The binder, an antibody Fv, covered a surface of charged helices and adjoining loops on an ArsR family transcriptional regulator from Gammaproteobacteria. Structures and binding effects alike were evaluated in silico rather than measured.

Target sequence: MTDISPSVDAVFGSRTAGQVMLFLEHYGEAHGRQIARAFDIPASMVHKQLKRLESGGLIVGRDVGRTRVFTWNPRSQTAKHLRLFLRAELDALPEDVIDRYFHERNRPRATGKPVEYVDGQKSTP

Starting design: VH: EVQLLESGPGLVKPSQTLSLTCTVSGGSINLGGYYWSWIRQHPGKGLEWIGYIGQGGITNYNPSLKSRVAMSVDTSKNQFSLTLSSVTAADTAVYYCARARLQSRSLRIWGQGTLVTVSS VL: DIQMTQSPSSLSASVGDRVTIACRASQSDDEYFNWYQQKPGKAPKLLIYAAILLKSGVPSRFSGSGSGTDFTLTISSVRPEDFATYFCQQSYNDVWTFGQGTKVDIK

The two are predicted to dock like this:
């Protein structure tokens, strides 16, 4: 797959690590299959990087059915500063590049019905 | 290059419903990671956030307007829309659509704006 | 209930001056604090995001600082093209709020 940010890849020493982090920052949360699909890479490679980041305390996972969903750890100052770096790296990419390489769609839930927020919670997934 | 363009009537009578549509070109309304937003600016005044429609069709509205606002997406036309009911002269403004990044809540791509005047 | 107070409401500056615009929020989240420039007849343009990060393509004479309730936009050496109105914006508890604006006139 095409390098999205050679600088990010160089810093982290892994294209997959860079892809995982940029995806997670752009979308805010993710599970491994989303990332694997978005970049057309083996799910096992993505899972390895997610586990590494979780073990380092940078991301936290929660189980949603049979899927583990990850977000940045809000209690980690390292993660906070890393997110600022990743935002700057995403900002350096042209908007059409972002839209072309991050393929996850913003689909309506329940066959096209809009959902509403209810005081800090989604009313429907 | 992603571009946004507002369309709708420039004149609306009091008590009627204001309807505006934002057409997205050079990009897709279906992409995640964004908030598809409406902002207005009263004549000679500052900016007021109206609301957004985001991932999964989730809407979030300015509490001061929530009872009168609805937003929707039409993916087949690559558009998102705003309705504002029961308008008064206080709703006269330039209306902007914009795309924001989810994680920074920064409004990065703006339409040119469309003036809507509420007058008898 | 979020209150955003931007000061001054207007100012005049000579080319080369340092300009400082302040924004005070009753409650804030630095991650979602942004600054915009708006020229007459145009849509706003993002300058600074996450309180301190310069948007790609914005001149380096612009900078953002602050945290908590007090935020500052600085233009280190004002140029003629910086004539515009500047707005702060934040999202706290997913309610998005703009400051009332600061009009900068260049002499």
């Amino acid at each position: 797959m095409t390098d999205i940010s050679p600088s990010v890849d160089a810093v982290f020493g892994s294209r997959t690590a860079g892809q995982v982090m940029l995806f997670l920052e752009h979308y805010g949360e993710a599970h491994g299959r989303q990332i694997a699909r978005a970049f057309d890479i083996p799910a096992s490679m993505v899972h390895k990087q997610l586990k590494r980041l979780e073990s380092g305390g940078l991301i936290v996972g929660r189980d949603v059915g049979r899927t583990r969903v990850f977000t940045w750890n809000p209690r980690s100052q390292t993660a906070k500063h890393l997110r600022l770096f990743l935002r700057a790296e995403l900002d350096a990419l042209p908007e059409d590049v972002i839209d072309r390489y991050f393929h996850e769609r913003n689909r309506p839930r329940a066959t096209g019905k809009p959902v509403e927020y209810v005081d800090g919670q989604k009313s429907t997934p | 290059e992603v571009q946004l363009l507002e369309s709708g009537p420039g004149l609306v009578k009091p008590s009627q419903t204001l309807s505006l549509t934002c057409t997205v070109s050079g990009g897709s309304i279906n992409l995640g990671g964004y908030y598809w937003s409406w902002i207005r600016q009263h004549p000679g005044k500052g900016l007021e956030w109206i609301g957004y429609i985001g991932q999964g069709g989730i809407t979030n509205y300015n509490p001061s307007l929530k009872s009168r606002v609805a937003m929707s997406v039409d993916t087949s036309k690559n558009q998102f829309s705003l309705t504002l009911s029961s308008v008064t002269a206080a709703d006269t403004a330039v209306y902007y659509c914009a795309r924001a990044r989810l994680q920074s809540r920064s409004l990065r791509i703006w339409g040119q704006g469309t003036l809507v005047t509420v007058s008898s | 209930d979020i209150q955003m107070t931007q000061s001054p409401s207007s100012l005049s500056a000579s080319v080369g001056d340092r300009v400082t615009i302040a924004c005070r929020a009753s409650q804030s989240d630095d991650e979602y604090f942004n600054w915009y420039q708006q020229k007459p007849g145009k849509a706003p343009k993002l300058l600074i995001y996450a309180a301190i990060l310069l948007k790609s393509g914005v001149p380096s004479r612009f900078s953002g600082s602050g945290s908590g309730t007090d935020f500052t936009l600085t233009i280190s050496s004002v140029r003629p093209e910086d004539f515009a109105t500047y707005f702060c914006q934040q999202s706290y508890n997913d309610v998005w709020t703009f400051g009332q604006g600061t009009k900068v006139d260049i002499k």

Binder residues carry the prefix H: (heavy chain) or L: (light chain), and target residues have none. Numbering is sequential along each chain. Each candidate was made from and compared with the parent sequence, the best design up to that point, and edits were kept only where stated.

## Candidate 1

H:G54S/L:E31G altered a CDR-H2 glycine without stable contacts and a CDR-L1 glutamate that formed salt bridges with R83 and R87. Computed binding went down. H:S54 found no partner, L:G31 kept only a backbone hydrogen bond to R87, and the binder shifted, losing bonds to E95 and D99. The missing charge was a plausible cause, although the edits were not separated.

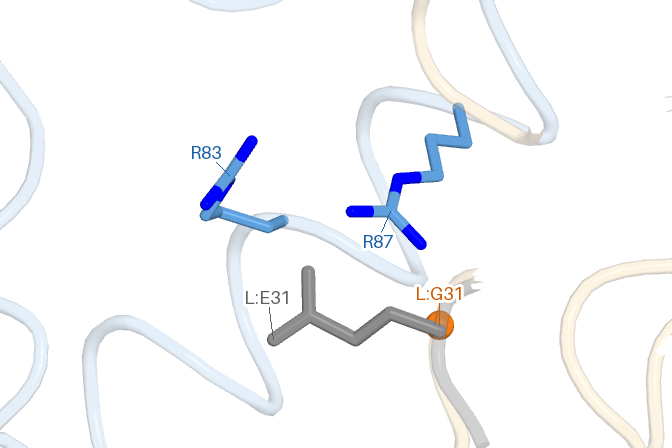
L:E31G with R83 and R87, showing the old side chain in gray, the new in orange and target residues in blue. Here and below, any dashes link polar atoms that lie close in one sampled model; some don't hold up in repeat predictions, and the text doesn't count them.

## Candidate 2

L:D94G removed a CDR-L3 aspartate that had no lasting contact. The edit was predicted to be beneficial and was kept. The glycine grazed D119 and G120, and L:S91 gained a hydrogen bond to D119. Removing a negative charge may have let the loop approach this acidic residue.

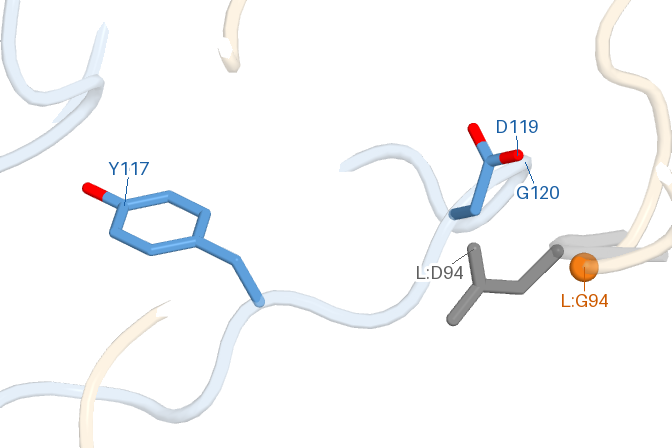
L:D94G with Y117, D119 and G120.

## Candidate 3

H:Y34F took the hydroxyl from a CDR-H1 tyrosine that lay against H26 and hydrogen-bonded to D99. The candidate was inferior by the score. Phenylalanine contacted H26 and I98 but could not bond to D99, and CDR-H2 lost backbone bonds to N106. The hydroxyl probably helped position the heavy chain.

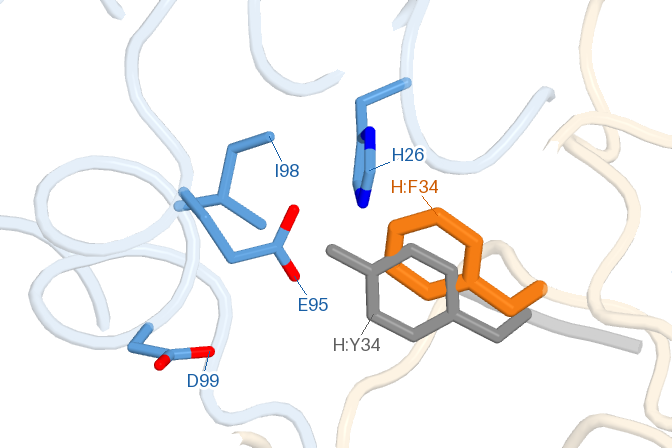
H:Y34F with H26, I98 and D99.

## Candidate 4

H:R101Y replaced a CDR-H3 arginine paired with E95. Computed binding was essentially unchanged. The tyrosine rested on H26, while other residues lost contacts with E95 and D99. New hydrogen bonds elsewhere, to E95, Y27 and R109, may have offset those losses.

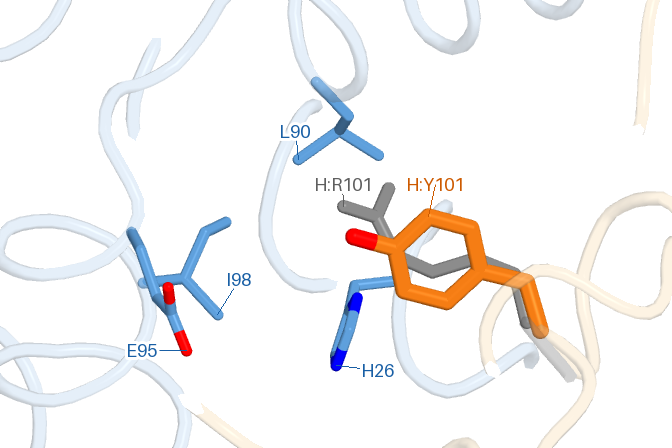
H:R101Y with H26, L90 and E95.

## Candidate 5

H:Q55N/H:R101K shortened a CDR-H2 glutamine that brushed Y27 and N106, and exchanged the same E95-bound arginine for lysine. The pair was predicted to be strongly deleterious. H:N55 settled against N106, but the lysine only skimmed H26 and L90, and contacts with D99 were lost. Retaining the charge did not preserve the salt bridge, though either edit could have contributed to the decline.

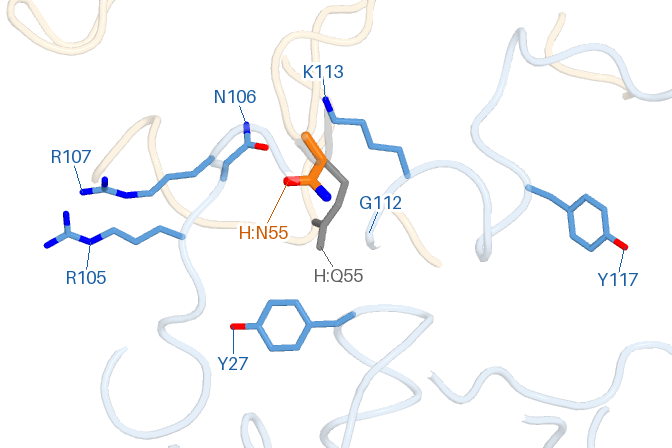
H:Q55N with Y27, R105 and N106.

## Candidate 6

L:Y49W enlarged a framework tyrosine that touched and hydrogen-bonded to D91. Computed binding fell. Tryptophan spread over R87, A88 and D91 without that bond, and the salt bridge from L:K55 to D91 disappeared. Broader packing apparently could not replace polar contacts with the aspartate.

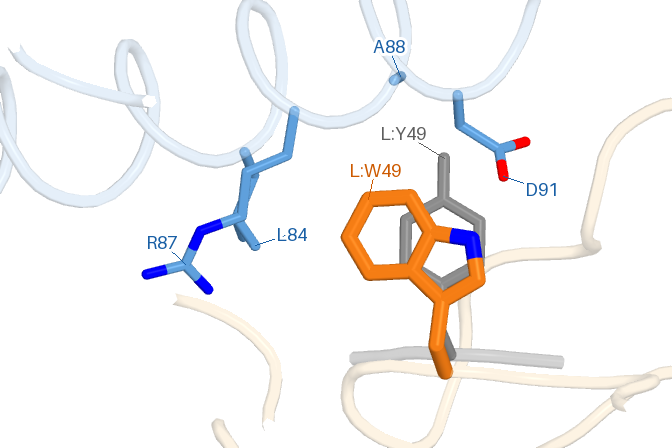
L:Y49W with R87, A88 and D91.

## Candidate 7

H:R99N replaced the CDR-H3 arginine that bridged both E95 and D99. By the score, this candidate was far inferior. Its binding geometry could not be modelled reliably, so the new contacts were unknown. Asparagine presumably lacked the reach and charge to engage two carboxylates a helical turn apart.

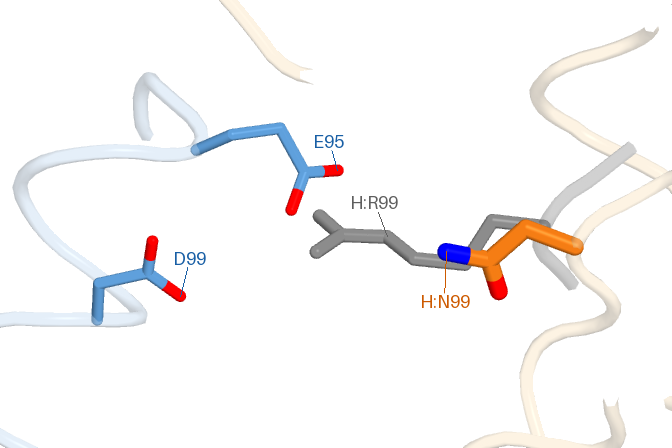
H:R99N with E95 and D99.

## Candidate 8

H:G33A added a methyl group to a CDR-H1 glycine in slight contact with H26 and Y27. The edit was predicted to be deleterious. Alanine only grazed H26, I98 and F102, and the binder moved, with H:N30 trading its backbone bond to N106 for contacts with F102 and H103. The original arrangement may have required glycine's small size or flexibility.

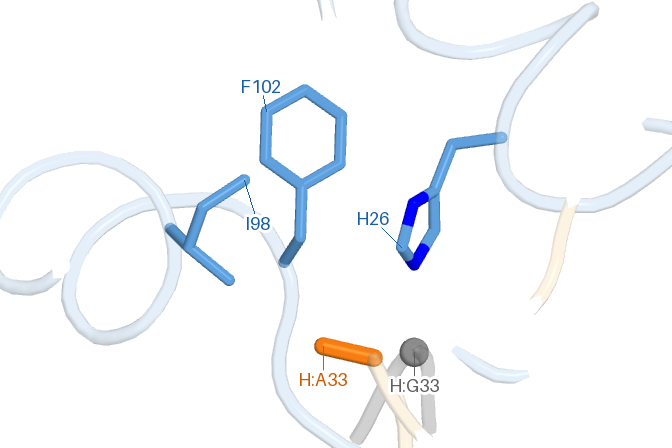
H:G33A with H26, I98 and F102, the old binder superimposed on the new pose.

## Candidate 9

L:L53I changed the branching of a CDR-L2 leucine that sat against L84. Computed binding went down. Isoleucine still met L84, so the contacts did not explain the result.

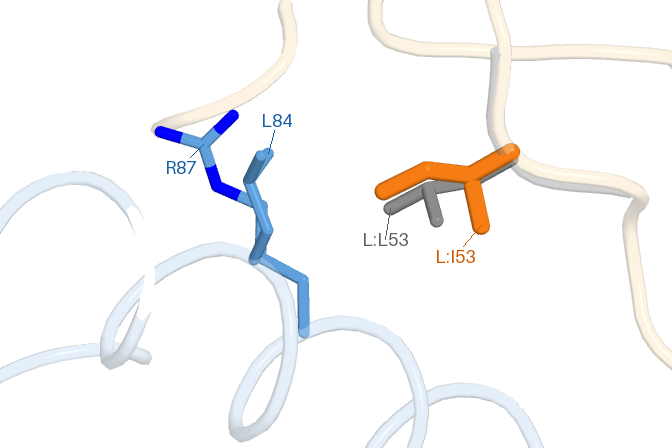
L:L53I with L84 and R87.

## Candidate 10

H:L102Y/H:R108Y replaced two CDR-H3 residues, a leucine that lightly touched H26, Y27 and G28 and an arginine paired with D91. The candidate was markedly inferior by the score. H:Y102 contacted Y27, G28 and Y117 and bonded to the Y117 backbone, whereas H:Y108 had no stable partner. The binder shifted and lost salt bridges to E95 and D99. Either the lost charge or the added bulk could have displaced it.

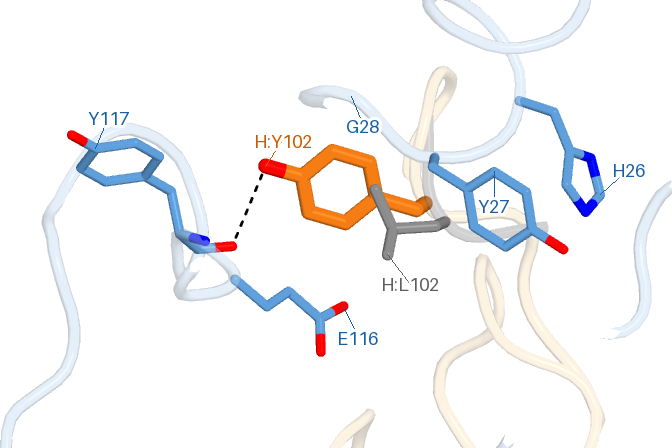
H:L102Y with Y27, G28 and Y117.

## Candidate 11

L:S56G removed the side chain of a CDR-L2 serine that lay against D91 and bonded to it through the backbone. The predicted effect was deleterious. The backbone bond survived and H:R108 gained contact with E95, but packing against D91 was lost, suggesting that even this small side chain contributed.

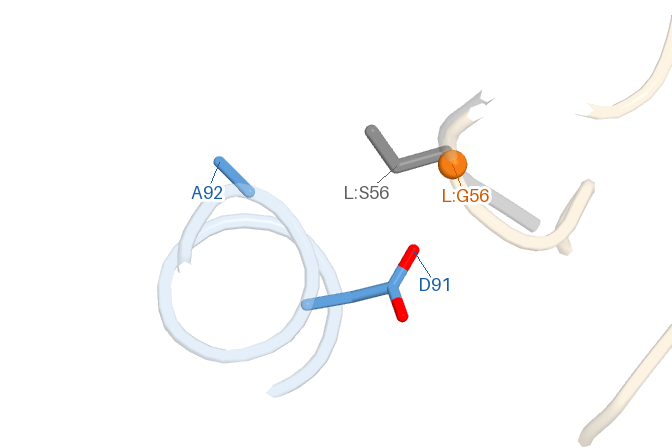
L:S56G with D91 and A92.

## Candidate 12

H:R101Q put a neutral amide in place of the CDR-H3 arginine paired with E95. Computed binding decreased. Glutamine scarcely reached H26, and H:L31, H:Y34 and H:R99 lost interactions with D99, although H:Q55 gained a bond to Y27. Glutamine seemingly supplied neither arginine's ion pair nor tyrosine's compensating packing.

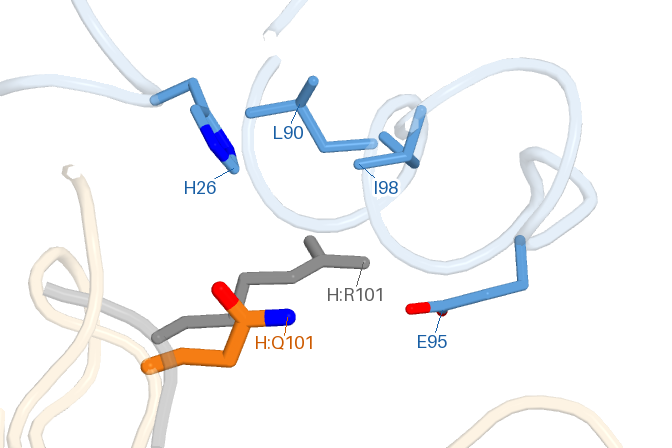
H:R101Q with H26, L90 and E95.

## Candidate 13

H:G57V added a branched side chain to a CDR-H2 glycine in marginal contact with N106. The candidate was superior by the score and became the parent sequence. Valine nestled against N106 and P108, H:G56 gained a backbone bond with R109, and further contacts appeared at E95 and G120. The added nonpolar surface probably steadied CDR-H2 along the target loop.

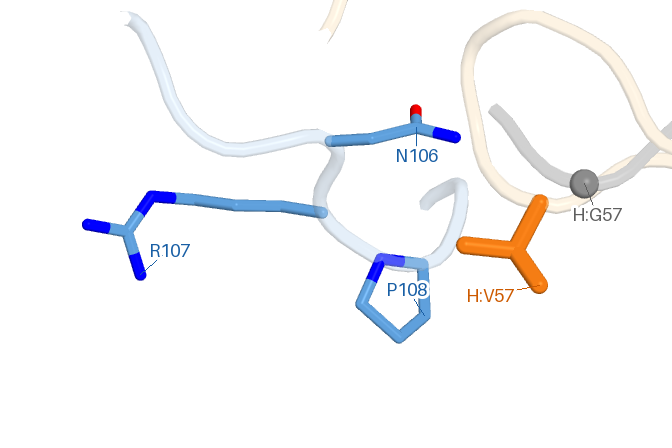
H:G57V with N106, R107 and P108.

## Candidate 14

H:I58L altered the neighbouring CDR-H2 isoleucine, which rested on R109. This edit was predicted to be deleterious. Leucine instead contacted P114 through Y117, while H:G56 lost its bond with R109 and H:V57 its packing against N106. Reaching the new patch may have pulled the loop out of register.

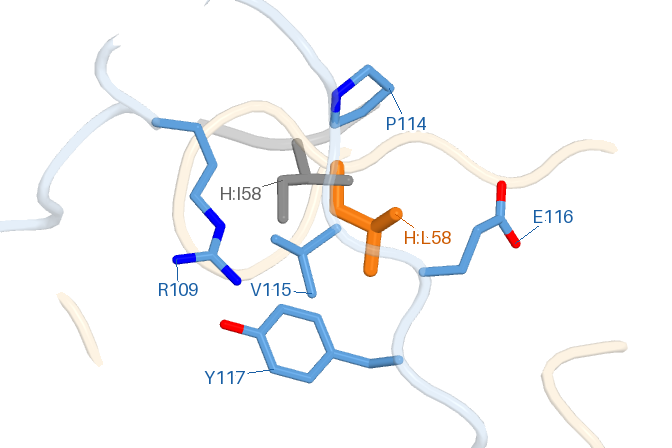
H:I58L with R109 and P114 through Y117.

## Candidate 15

H:G32Y/H:Y52L changed a CDR-H1 glycine bonded backbone to backbone with E104 and a CDR-H2 tyrosine without persistent contacts. Computed binding dropped sharply. H:Y32 kept the bond and contacted Y27, E104 and R105, and H:L52 brushed D119, but contacts with E95, D99 and N106 were lost elsewhere. Crowding in CDR-H1 and weakened support for CDR-H2 were both possible explanations.

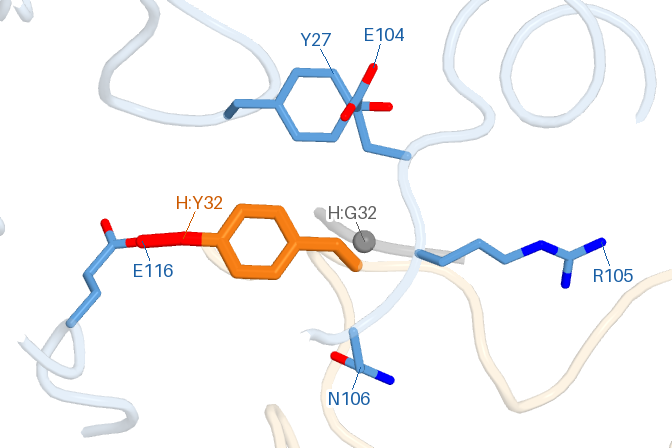
H:G32Y with Y27, E104 and R105.

## Candidate 16

L:S56T added a methyl group to the CDR-L2 serine beside D91. The edit was predicted to be neutral. Threonine retained the packing and made additional hydrogen bonds to D91, while H:V2 lost contact with E95. Given the glycine result, a small side chain seemed useful here, with little net return from extra bonds.

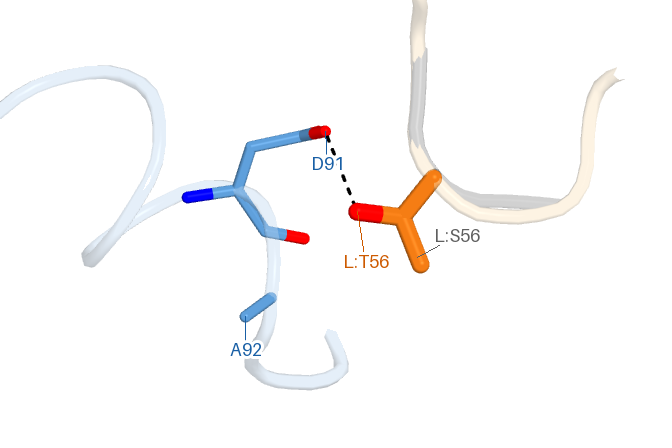
L:S56T with D91 and A92.

## Candidate 17

H:G56R/L:Y32D replaced a CDR-H2 glycine whose backbone bonded to N106 and R109, and a CDR-L1 tyrosine lying against D119. Computed binding went up, and both edits were kept. H:R56 preserved the backbone bonds, leaned on R109 and formed a salt bridge with E29. L:D32 paired with R87, while L:E31 left R83 and R87 for K80. Better charge matching was the likely reason, but neither edit was tested alone.

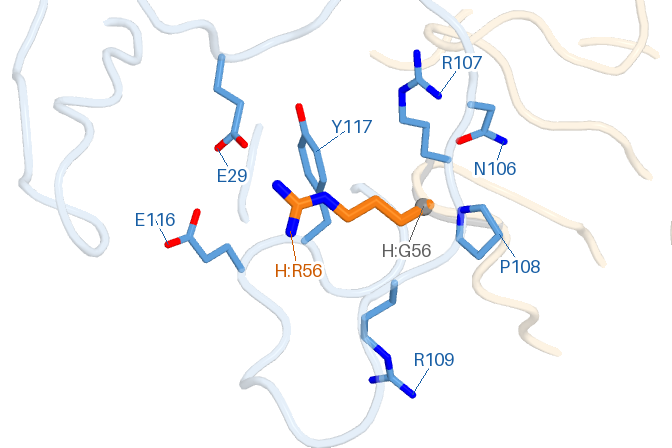
H:G56R with E29, N106 and R109.

## Final design and target preferences

Candidate 17 was the best design overall. It carried H:G56R/H:G57V/L:Y32D/L:D94G, was far superior to the start by the score, and had a confidently predicted interface.

Final design: VH: EVQLLESGPGLVKPSQTLSLTCTVSGGSINLGGYYWSWIRQHPGKGLEWIGYIGQRVITNYNPSLKSRVAMSVDTSKNQFSLTLSSVTAADTAVYYCARARLQSRSLRIWGQGTLVTVSS VL: DIQMTQSPSSLSASVGDRVTIACRASQSDDEDFNWYQQKPGKAPKLLIYAAILLKSGVPSRFSGSGSGTDFTLTISSVRPEDFATYFCQQSYNGVWTFGQGTKVDIK

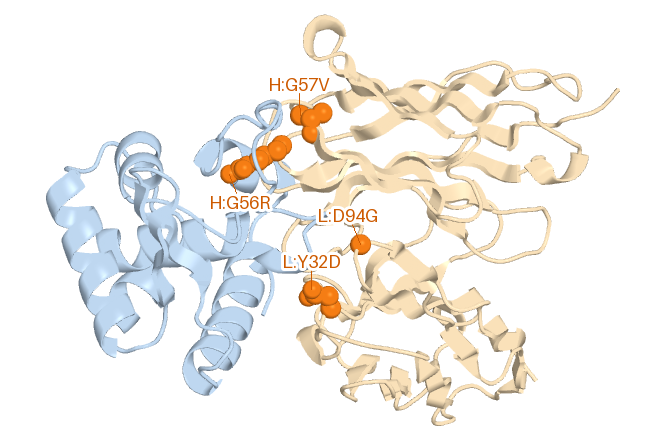
The final complex, with the target pale blue, the binder pale orange and side chains that differ from the start as orange spheres.

The predictions favored positive charges and hydrogen-bond donors facing the acidic stretch of D91, E95 and D99. Arginines at H:99 and H:108 and lysine at L:55 supplied the charge, supported by tyrosines at H:34 and L:49 and serine or threonine at L:56. H:101 accepted arginine or tyrosine. Beside this stretch, the preferred design placed acids at L:31 and L:32 opposite K80 and R87, and leucine at L:53 against L84.

Along the loop from E104 to R109, the predictions favored backbone pairing with CDR-H1 and CDR-H2, with glycine at H:33, valine at H:57 and isoleucine at H:58. Arginine at H:56 also reached E29, and glycine was preferred to aspartate at L:94, near D119. The predictions argued against removing salt bridges without compensation, giving up the tyrosine hydroxyls that bonded to aspartates, and enlarging the CDR-H1 glycines. Larger aromatic side chains often gained local contacts at the expense of polar ones elsewhere, and no candidate that introduced one improved computed binding.